The target is a cyclophilin TM1367-like domain-containing protein from Halobacteria.

Target sequence: MSDLRVTVADRDLEAEWTDDAPETRAALEAALPVAGEATRWGDELYFDLELDAPLENAREAVPEGAIAYWPAGGKLCLFWGPTPASEDGEPRAAAPVTVVGRVTDTEPLDELDGEARVRLENDRQ

Starting antibody Fv, with VH and VL each numbered sequentially: VH: EVQLVESGGGLVKPGGSLRLSCAASGFTVSSNYMHWVRQTPEKRLEWVATISPIGNATYFPDSVKGRFTISRDNAKNSLYLQMNSLRAEDTAVYYCARAVRLDEEISLKVIAVWGQGTTVTVSS VL: DIVMTQTPLSLSVTPGQPASISCKSSQRVLEYYLFILLNWYLQKPGQSPQLLIYYASNRASGVPDRFSGSGSGTDFTLKISRVEAEDVGVYYCMQRDLYFYTFGGGTKVEIK

A model of the two together, with the target as the first chain:
């Protein structure tokens, strides 16, 4: 059962919403589908997305597969491994972010080389 | 109050080895990215090593990769640079340096605190 | 490999006059989110390097406002609006590319 489909280049990934970012989830869900040419930074991709959402339960260290939003700069982020901000090999954002969702299996991203187009959409229910 | 004090520099022949130490005070090395940067006799600065806060990741430029290692000793609050197979071009003043967080809104850290340096001369 | 080129190599400035130092990267300096990973350092005579500017334009704590940084992409500038005697030394730019760091060749600033 999947709440979201995340497409990275030619890869389709399943993702689920979190429960602890209701305002960010509502804003993102209302904007779906969203897409952008994502910038690569370690095992993170991010692209510009303007949402009217505050920081919610903000954190810098995020779980593997995190889908997160950085309100100050309007970035939607996808993490699956270490970034240049990491302290102990954990996924870590450059700034406090709101985690709104999670890709359930990140293995297809292990071989991803460089930047990619990212698309998020409601999964068919 | 924050200090970094390097030691262990000296004269060594090509092919030799040397271990540099950096004693830290006013902070804990295990909580911080720590770096070694060297300054050549021509006054060029060159980054040579980085270690992550708990030591599980290390990074080196190609010029020293495979010859230098970086480590820490949490009990002594100290950072080390082991230099093997030394070459004349490794002659430099070696600084240890600490990356610090400079802004509450940014988690990225910036190399900002430097020791006084220790001199390594590699000469036949 | 990224090459950081500073100009001029040296600069002799009358006290109170402005100074400008250029730093040019062989490839675009990376941005992470909105943060341009380009810093400036000053090494005063007999001292270790000290941070002046981080992320292209932010002054480090205690750095006077006569220092300013600007630029993006491949071209960066450090300006000193009115040079003072304590500003003498060698200025270095530095870029970060993921886990790797590269310094410029340095610009020596002297009072004349």
């Amino acid at each position: 059962m999947s709440d979201l489909r995340v497409t990275v280049a030619d890869r389709d990934l399943e993702a689920e919403w979190t429960d602890d970012a209701p305002e960010t989830r509502a804003a993102l869900e209302a904007a779906l589908p969203v897409a952008g040419e994502a910038t690569r930074w370690g095992d993170e991709l991010y692209f510009d997305l303007e949402l009217d959402a505050p920081l919610e339960n903000a954190r810098e260290a995020v779980p593997e597969g995190a889908i997160a939003y950085w309100p100050a700069g309007g970035k939607l982020c996808l993490f699956w491994g270490p970034t240049p901000a990491s302290e102990d090999g954990e996924p870590r954002a450059a700034a406090p972010v709101t985690v709104v969702g999670r890709v359930t299996d990140t293995e297809p991203l292990d071989e991803l080389d460089g930047e990619a187009r990212v698309r998020l959409e409601n999964d068919r229910q | 109050e924050v200090q970094l004090v390097e030691s262990g520099g000296g004269l060594v022949k090509p092919g030799g080895s040397l271990r540099l130490s950096c004693a830290a005070s006013g902070f804990t090395v295990s909580s911080n990215y720590m770096h070694w940067v060297r300054q050549t006799p021509e006054k060029r600065l060159e980054w040579v090593a980085t270690i992550s806060p708990i030591g599980n990741a290390t990074y080196f430029p190609d010029s020293v990769k495979g010859r230098f290692t970086i480590s820490r000793d949490n009990a002594k609050n100290s950072l080390y640079l082991q230099m093997n197979s030394l070459r004349a071009e490794d002659t430099a003043v070696y600084y240890c340096a600490r990356a610090v967080r400079l802004d509450e809104e940014i988690s990225l850290k910036v190399i900002a605190v430097w020791g006084q340096g220790t001199t390594v001369t590699v000469s036949s | 490999d990224i090459v950081m080129t500073q100009t001029p190599l040296s600069l002799s400035v009358t006290p109170g006059q402005p100074a400008s130092i250029s730093c040019k990267s062989s490839q675009r300096v990376l941005e992470y989110y909105l943060f341009i990973l380009l810093n400036w350092y000053l090494q005063k005579p007999g001292q270790s390097p000290q941070l002046l500017i981080y992320y292209a334009s932010n002054r480090a704590s205690g750095v006077p406002d006569r220092f300013s940084g600007s630029g993006s992409g491949t071209d960066f500038t450090l300006k000193i609006s009115r040079v003072e005697a304590e500003d003498v030394g060698v200025y270095y730019c530095m870029q970060r590319d993921l886990y790797f760091y590269t310094f410029g060749g340095g610009t020596k600033v002297e009072i004349k």

All structures and outcomes here are computed, and none has been checked by experiment.

The first trial, S to H at VH position 107, ranks far lower than the start, which remains the reference. This CDR-H3 serine sits against target E60 and A94 and hydrogen-bonds to the backbone of A93 and A94. Histidine yields no reliable model of the complex, perhaps because its ring needs more room.

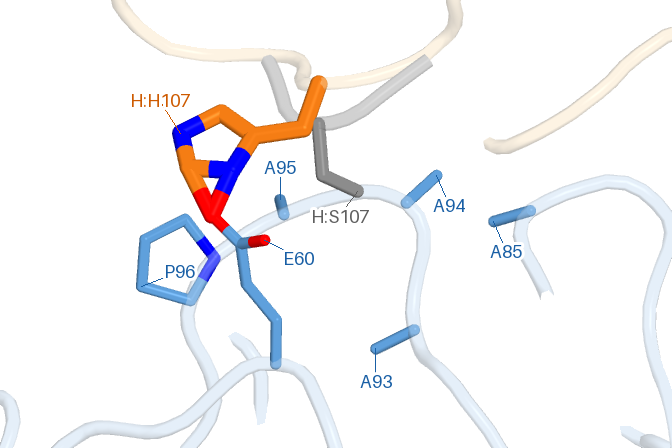
S to H at VH 107 near target E60, A93 and A94, with the old side chain gray, the new one orange and target residues blue. The close-ups each come from a single predicted structure, whose polar contacts are dashed; the text goes by what most predictions agree on, which may be fewer bonds.

Y to F at VL position 33 is predicted to be beneficial and becomes the reference. This CDR-L1 ring gives up its hydrogen bond to target E44 and its packing with E44, A93 and A94. It keeps target Y46, W70, C77 and A95 and adds K75 and V97. That largely nonpolar pocket seems to suit a ring without a hydroxyl.

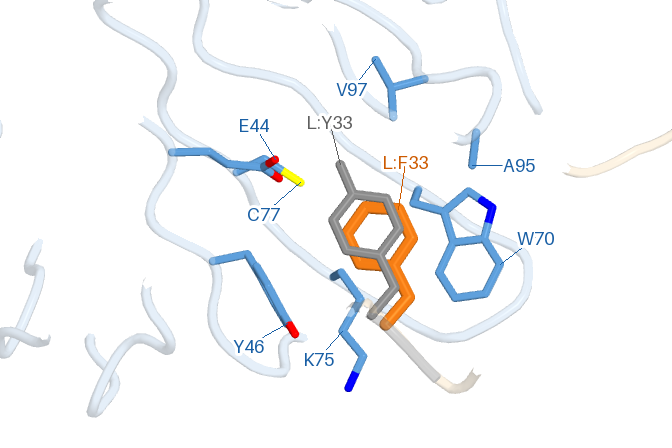
Y to F at VL 33, among target E44, Y46, W70, K75 and C77.

With L to F at VH position 108, predicted binding is greatly reduced. The CDR-H3 leucine rests against target W41 and A94, and the variant cannot be placed with confidence. Both side chains are hydrophobic, so size or shape is the likelier problem.

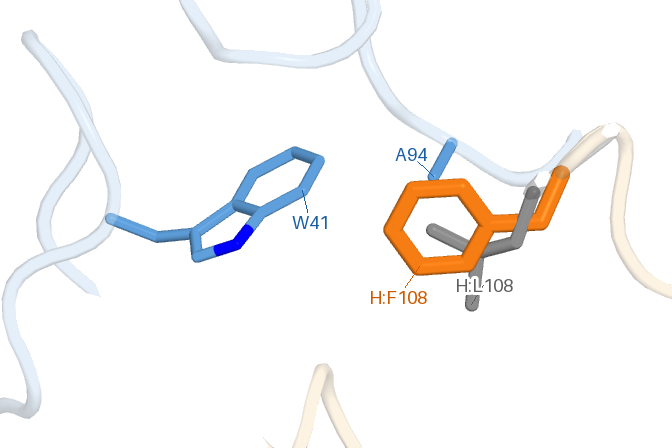
L to F at VH 108, beside target W41 and A94.

I to G at VH position 54 ranks higher and is carried forward. The isoleucine in CDR-H2 leans on target D88, whereas glycine makes a backbone-to-backbone hydrogen bond with target E87. Removing a greasy side chain from beside this acidic loop may let the two main chains meet.

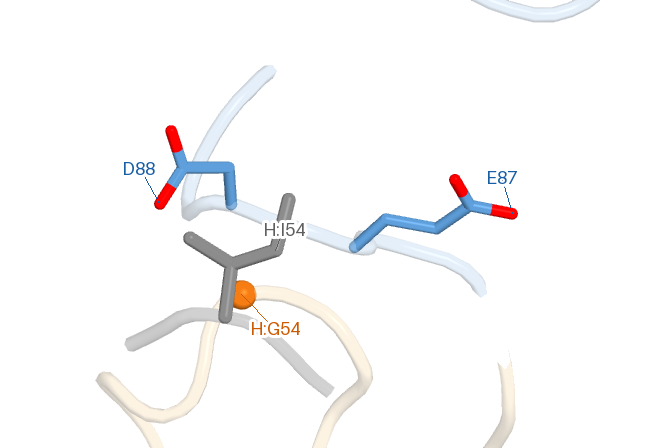
I to G at VH 54, next to target E87 and D88.

F to Y at VL position 35 is a predicted loss. Either ring contacts target W70, so the hydroxyl adds no new interaction, while neighboring VL L34 loses touch with target K75. A polar group without a partner may account for the cost.

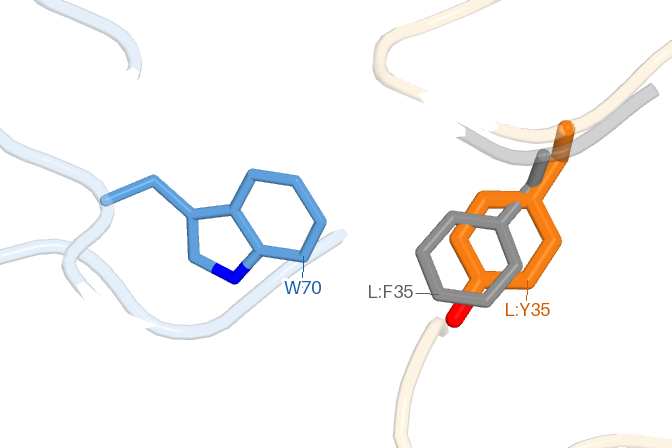
F to Y at VL 35, with target W70.

F to G at VL position 33 is predicted to be strongly deleterious. The backbone hydrogen bond to target Y46 survives, but all the ring's packing against Y46, W70, K75, C77 and A95 disappears. VL L34 also comes away from target W70 and K75. New contacts elsewhere apparently cannot make up for an empty pocket.

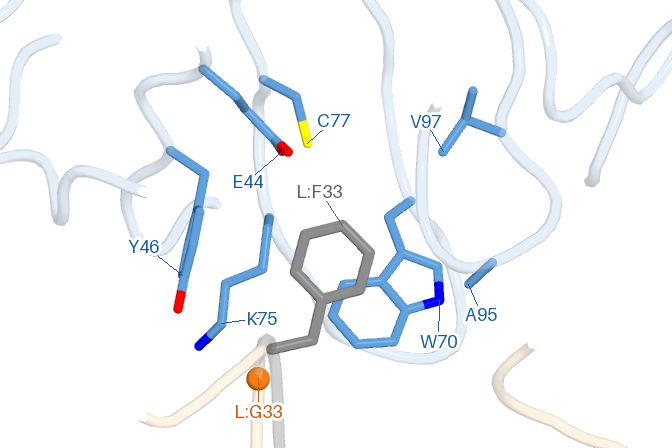
F to G at VL 33, among target Y46, W70, K75, C77 and A95.

F to Y at VL position 33, restoring the starting residue, ranks lower than the reference. Tyrosine touches the same pocket residues and regains its hydrogen bond to target E44, while VL Y32 stops packing against that glutamate. An extra hydrogen bond need not help: taking the hydroxyl out of water may cost more than the bond returns.

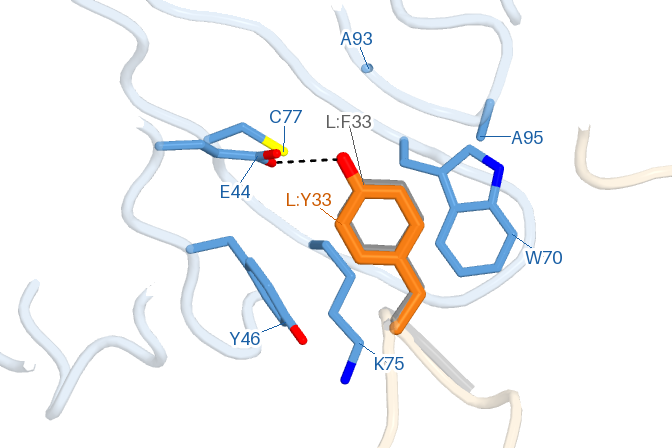
F to Y at VL 33, with target E44, Y46, W70 and C77.

S to L at VH position 107 is predicted to be harmful. Leucine keeps the main-chain hydrogen bond with target A94 and lies against E60, A94, A95 and P96, but it cannot make serine's side-chain bonds to E60 and the A94 backbone. Together with the histidine result, this suggests a site for a small polar residue.

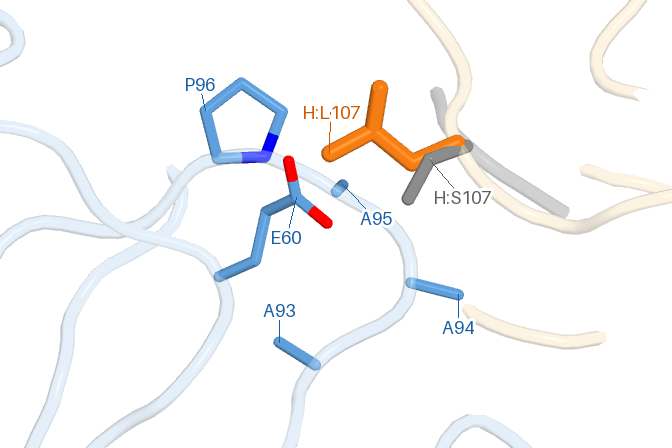
S to L at VH 107, near target E60, A94, A95 and P96.

Y to F at VL position 32 brings a large predicted loss. The tyrosine nestles among target W41, E44, Y46 and A94 and hydrogen-bonds to E44. Without the hydroxyl, no dependable pose emerges, which suggests that this bond matters. The same substitution thus has opposite outcomes at adjacent CDR-L1 positions.

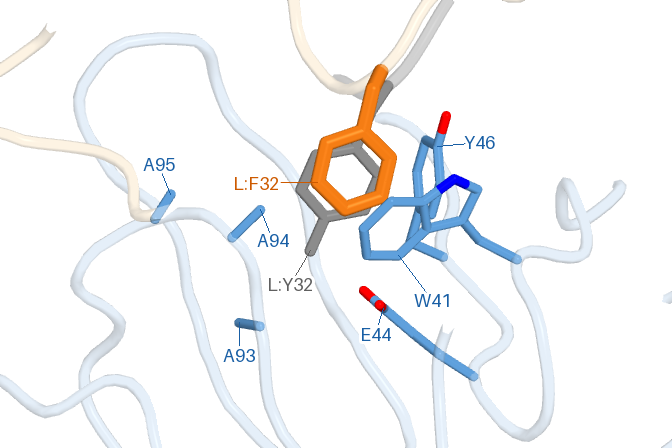
Y to F at VL 32, overlaid on the reference pose near target W41, E44, Y46 and A94.

Predicted binding is improved by L to N at VL position 98, and this variant becomes the reference. The CDR-L3 leucine touches target W41 and P84. Asparagine keeps the W41 contact and hydrogen-bonds to the target backbone at R40 and G42, while VL R96 also settles against W41. These gains seem to outweigh losses that include the salt bridge from VH R101 to target E60 and the backbone bond from VL F33 to target Y46.

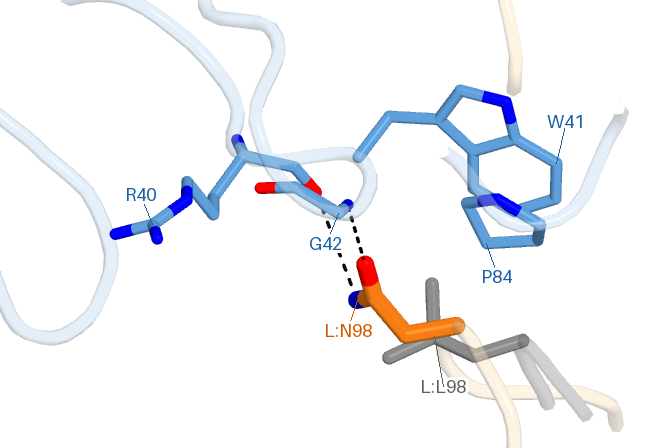
L to N at VL 98, beside target R40, W41, G42 and P84.

I to Y at VH position 106 ranks much lower. This CDR-H3 residue's contact moves from target A94 to A95. The VH R101 salt bridge returns, but two hydrogen bonds to the target backbone go, from VH Y33 to P84 and from VL N98 to R40. The larger ring may shift how the whole Fv sits.

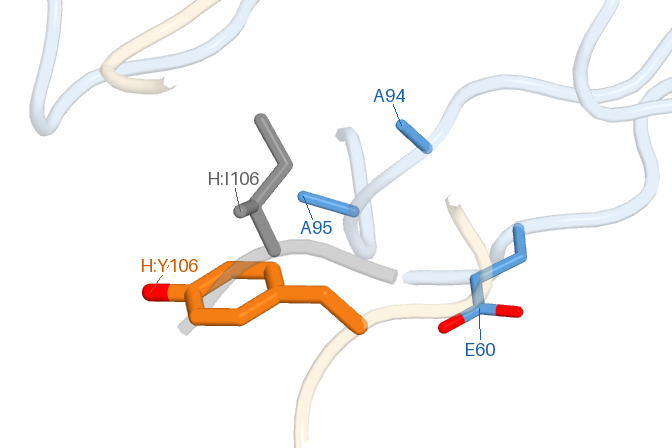
I to Y at VH 106, near target E60, A94 and A95.

S to D at VH position 52 is a predicted gain and joins the reference. In this CDR-H2 position, both residues only graze target E87, and the one change elsewhere is that VL Y99 loses contact with target G42. The contacts do not explain this result.

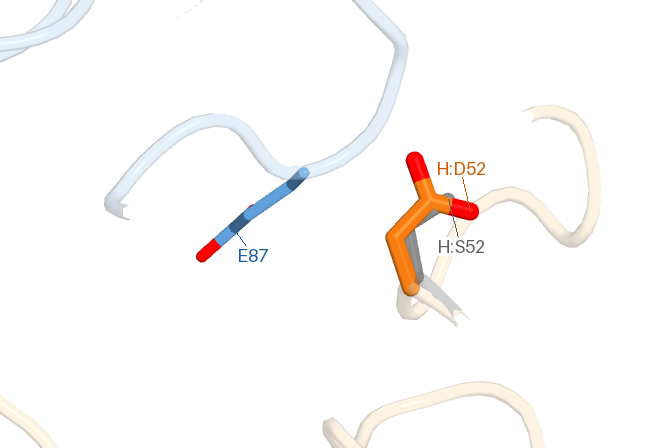
S to D at VH 52, with target E87.

Y to L at VL position 32 is predicted to be very harmful. Leucine still reaches target W41 and Y46, but loses both packing and hydrogen bonds with E44 and A94. Nearby, VH S107, VH L108 and VL F33 each lose a contact too. As with phenylalanine, hydrophobic bulk alone appears insufficient here.

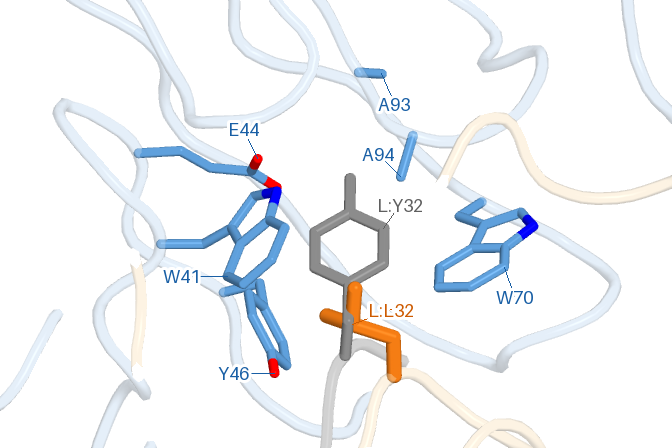
Y to L at VL 32, among target W41, E44, Y46 and A94.

The mutation Y to V at VL position 99 ranks far lower. The CDR-L3 tyrosine lies across target T83 and P84, and the valine variant has no trustworthy pose. Aromatic rings often stack well on proline, and a short, branched side chain probably cannot cover that surface.

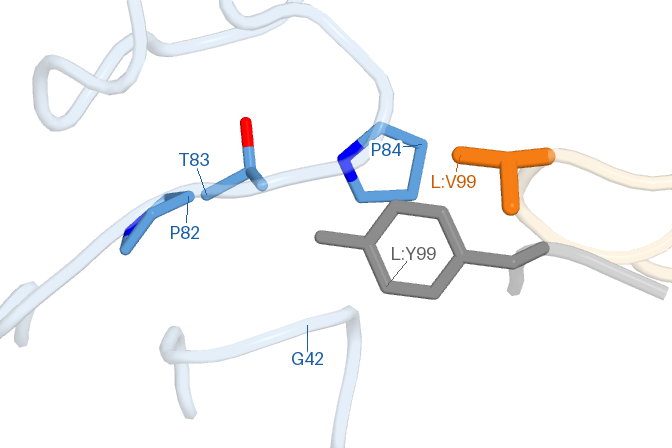
Y to V at VL 99, near target G42, T83 and P84.

With N to D at VL position 98, predicted binding is sharply reduced. Aspartate keeps a hydrogen bond to the backbone of target G42 but loses the bond to R40 and the packing on W41. A likely reason is that an amide can donate a hydrogen bond to a backbone carbonyl, while a carboxylate cannot and is costlier to bury.

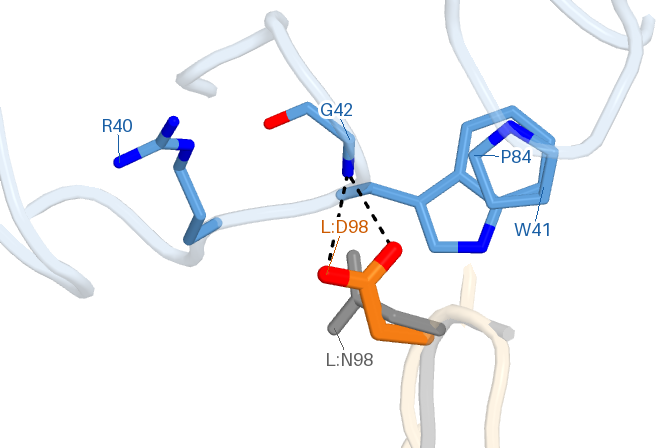
N to D at VL 98, beside target R40, W41 and G42.

The best design overall ranks far higher than the start. It carries S to D at position 52 and I to G at position 54 in VH, plus Y to F at position 33 and L to N at position 98 in VL.

Its sequence: VH: EVQLVESGGGLVKPGGSLRLSCAASGFTVSSNYMHWVRQTPEKRLEWVATIDPGGNATYFPDSVKGRFTISRDNAKNSLYLQMNSLRAEDTAVYYCARAVRLDEEISLKVIAVWGQGTTVTVSS VL: DIVMTQTPLSLSVTPGQPASISCKSSQRVLEYFLFILLNWYLQKPGQSPQLLIYYASNRASGVPDRFSGSGSGTDFTLKISRVEAEDVGVYYCMQRDNYFYTFGGGTKVEIK

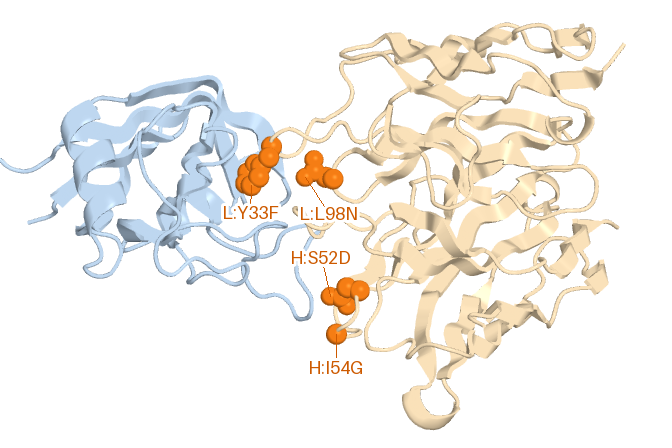
The final complex, with the target pale blue, the binder pale orange and side chains that differ from the start as orange spheres.

Against this target, the predictions favor two distinct aromatics in CDR-L1: tyrosine at VL 32, bonding to target E44, and phenylalanine at VL 33, filling the pocket around target Y46, W70 and C77. In CDR-L3 they favor a neutral amide at VL 98 for the target backbone at R40 and G42, and tyrosine at VL 99 over target T83 and P84.

In VH, the models prefer a small hydrogen-bonding serine at 107, flanked by aliphatic residues at 106 and 108 against target A94. They also prefer glycine at VH 54 beside target E87 and, for unclear reasons, aspartate at VH 52. They disfavor rings at VH 106 to 108, leucine at VH 107, added hydroxyls at VL 33 or 35, a negative charge at VL 98, and trimming the side chains of VL Y32, F33 or Y99.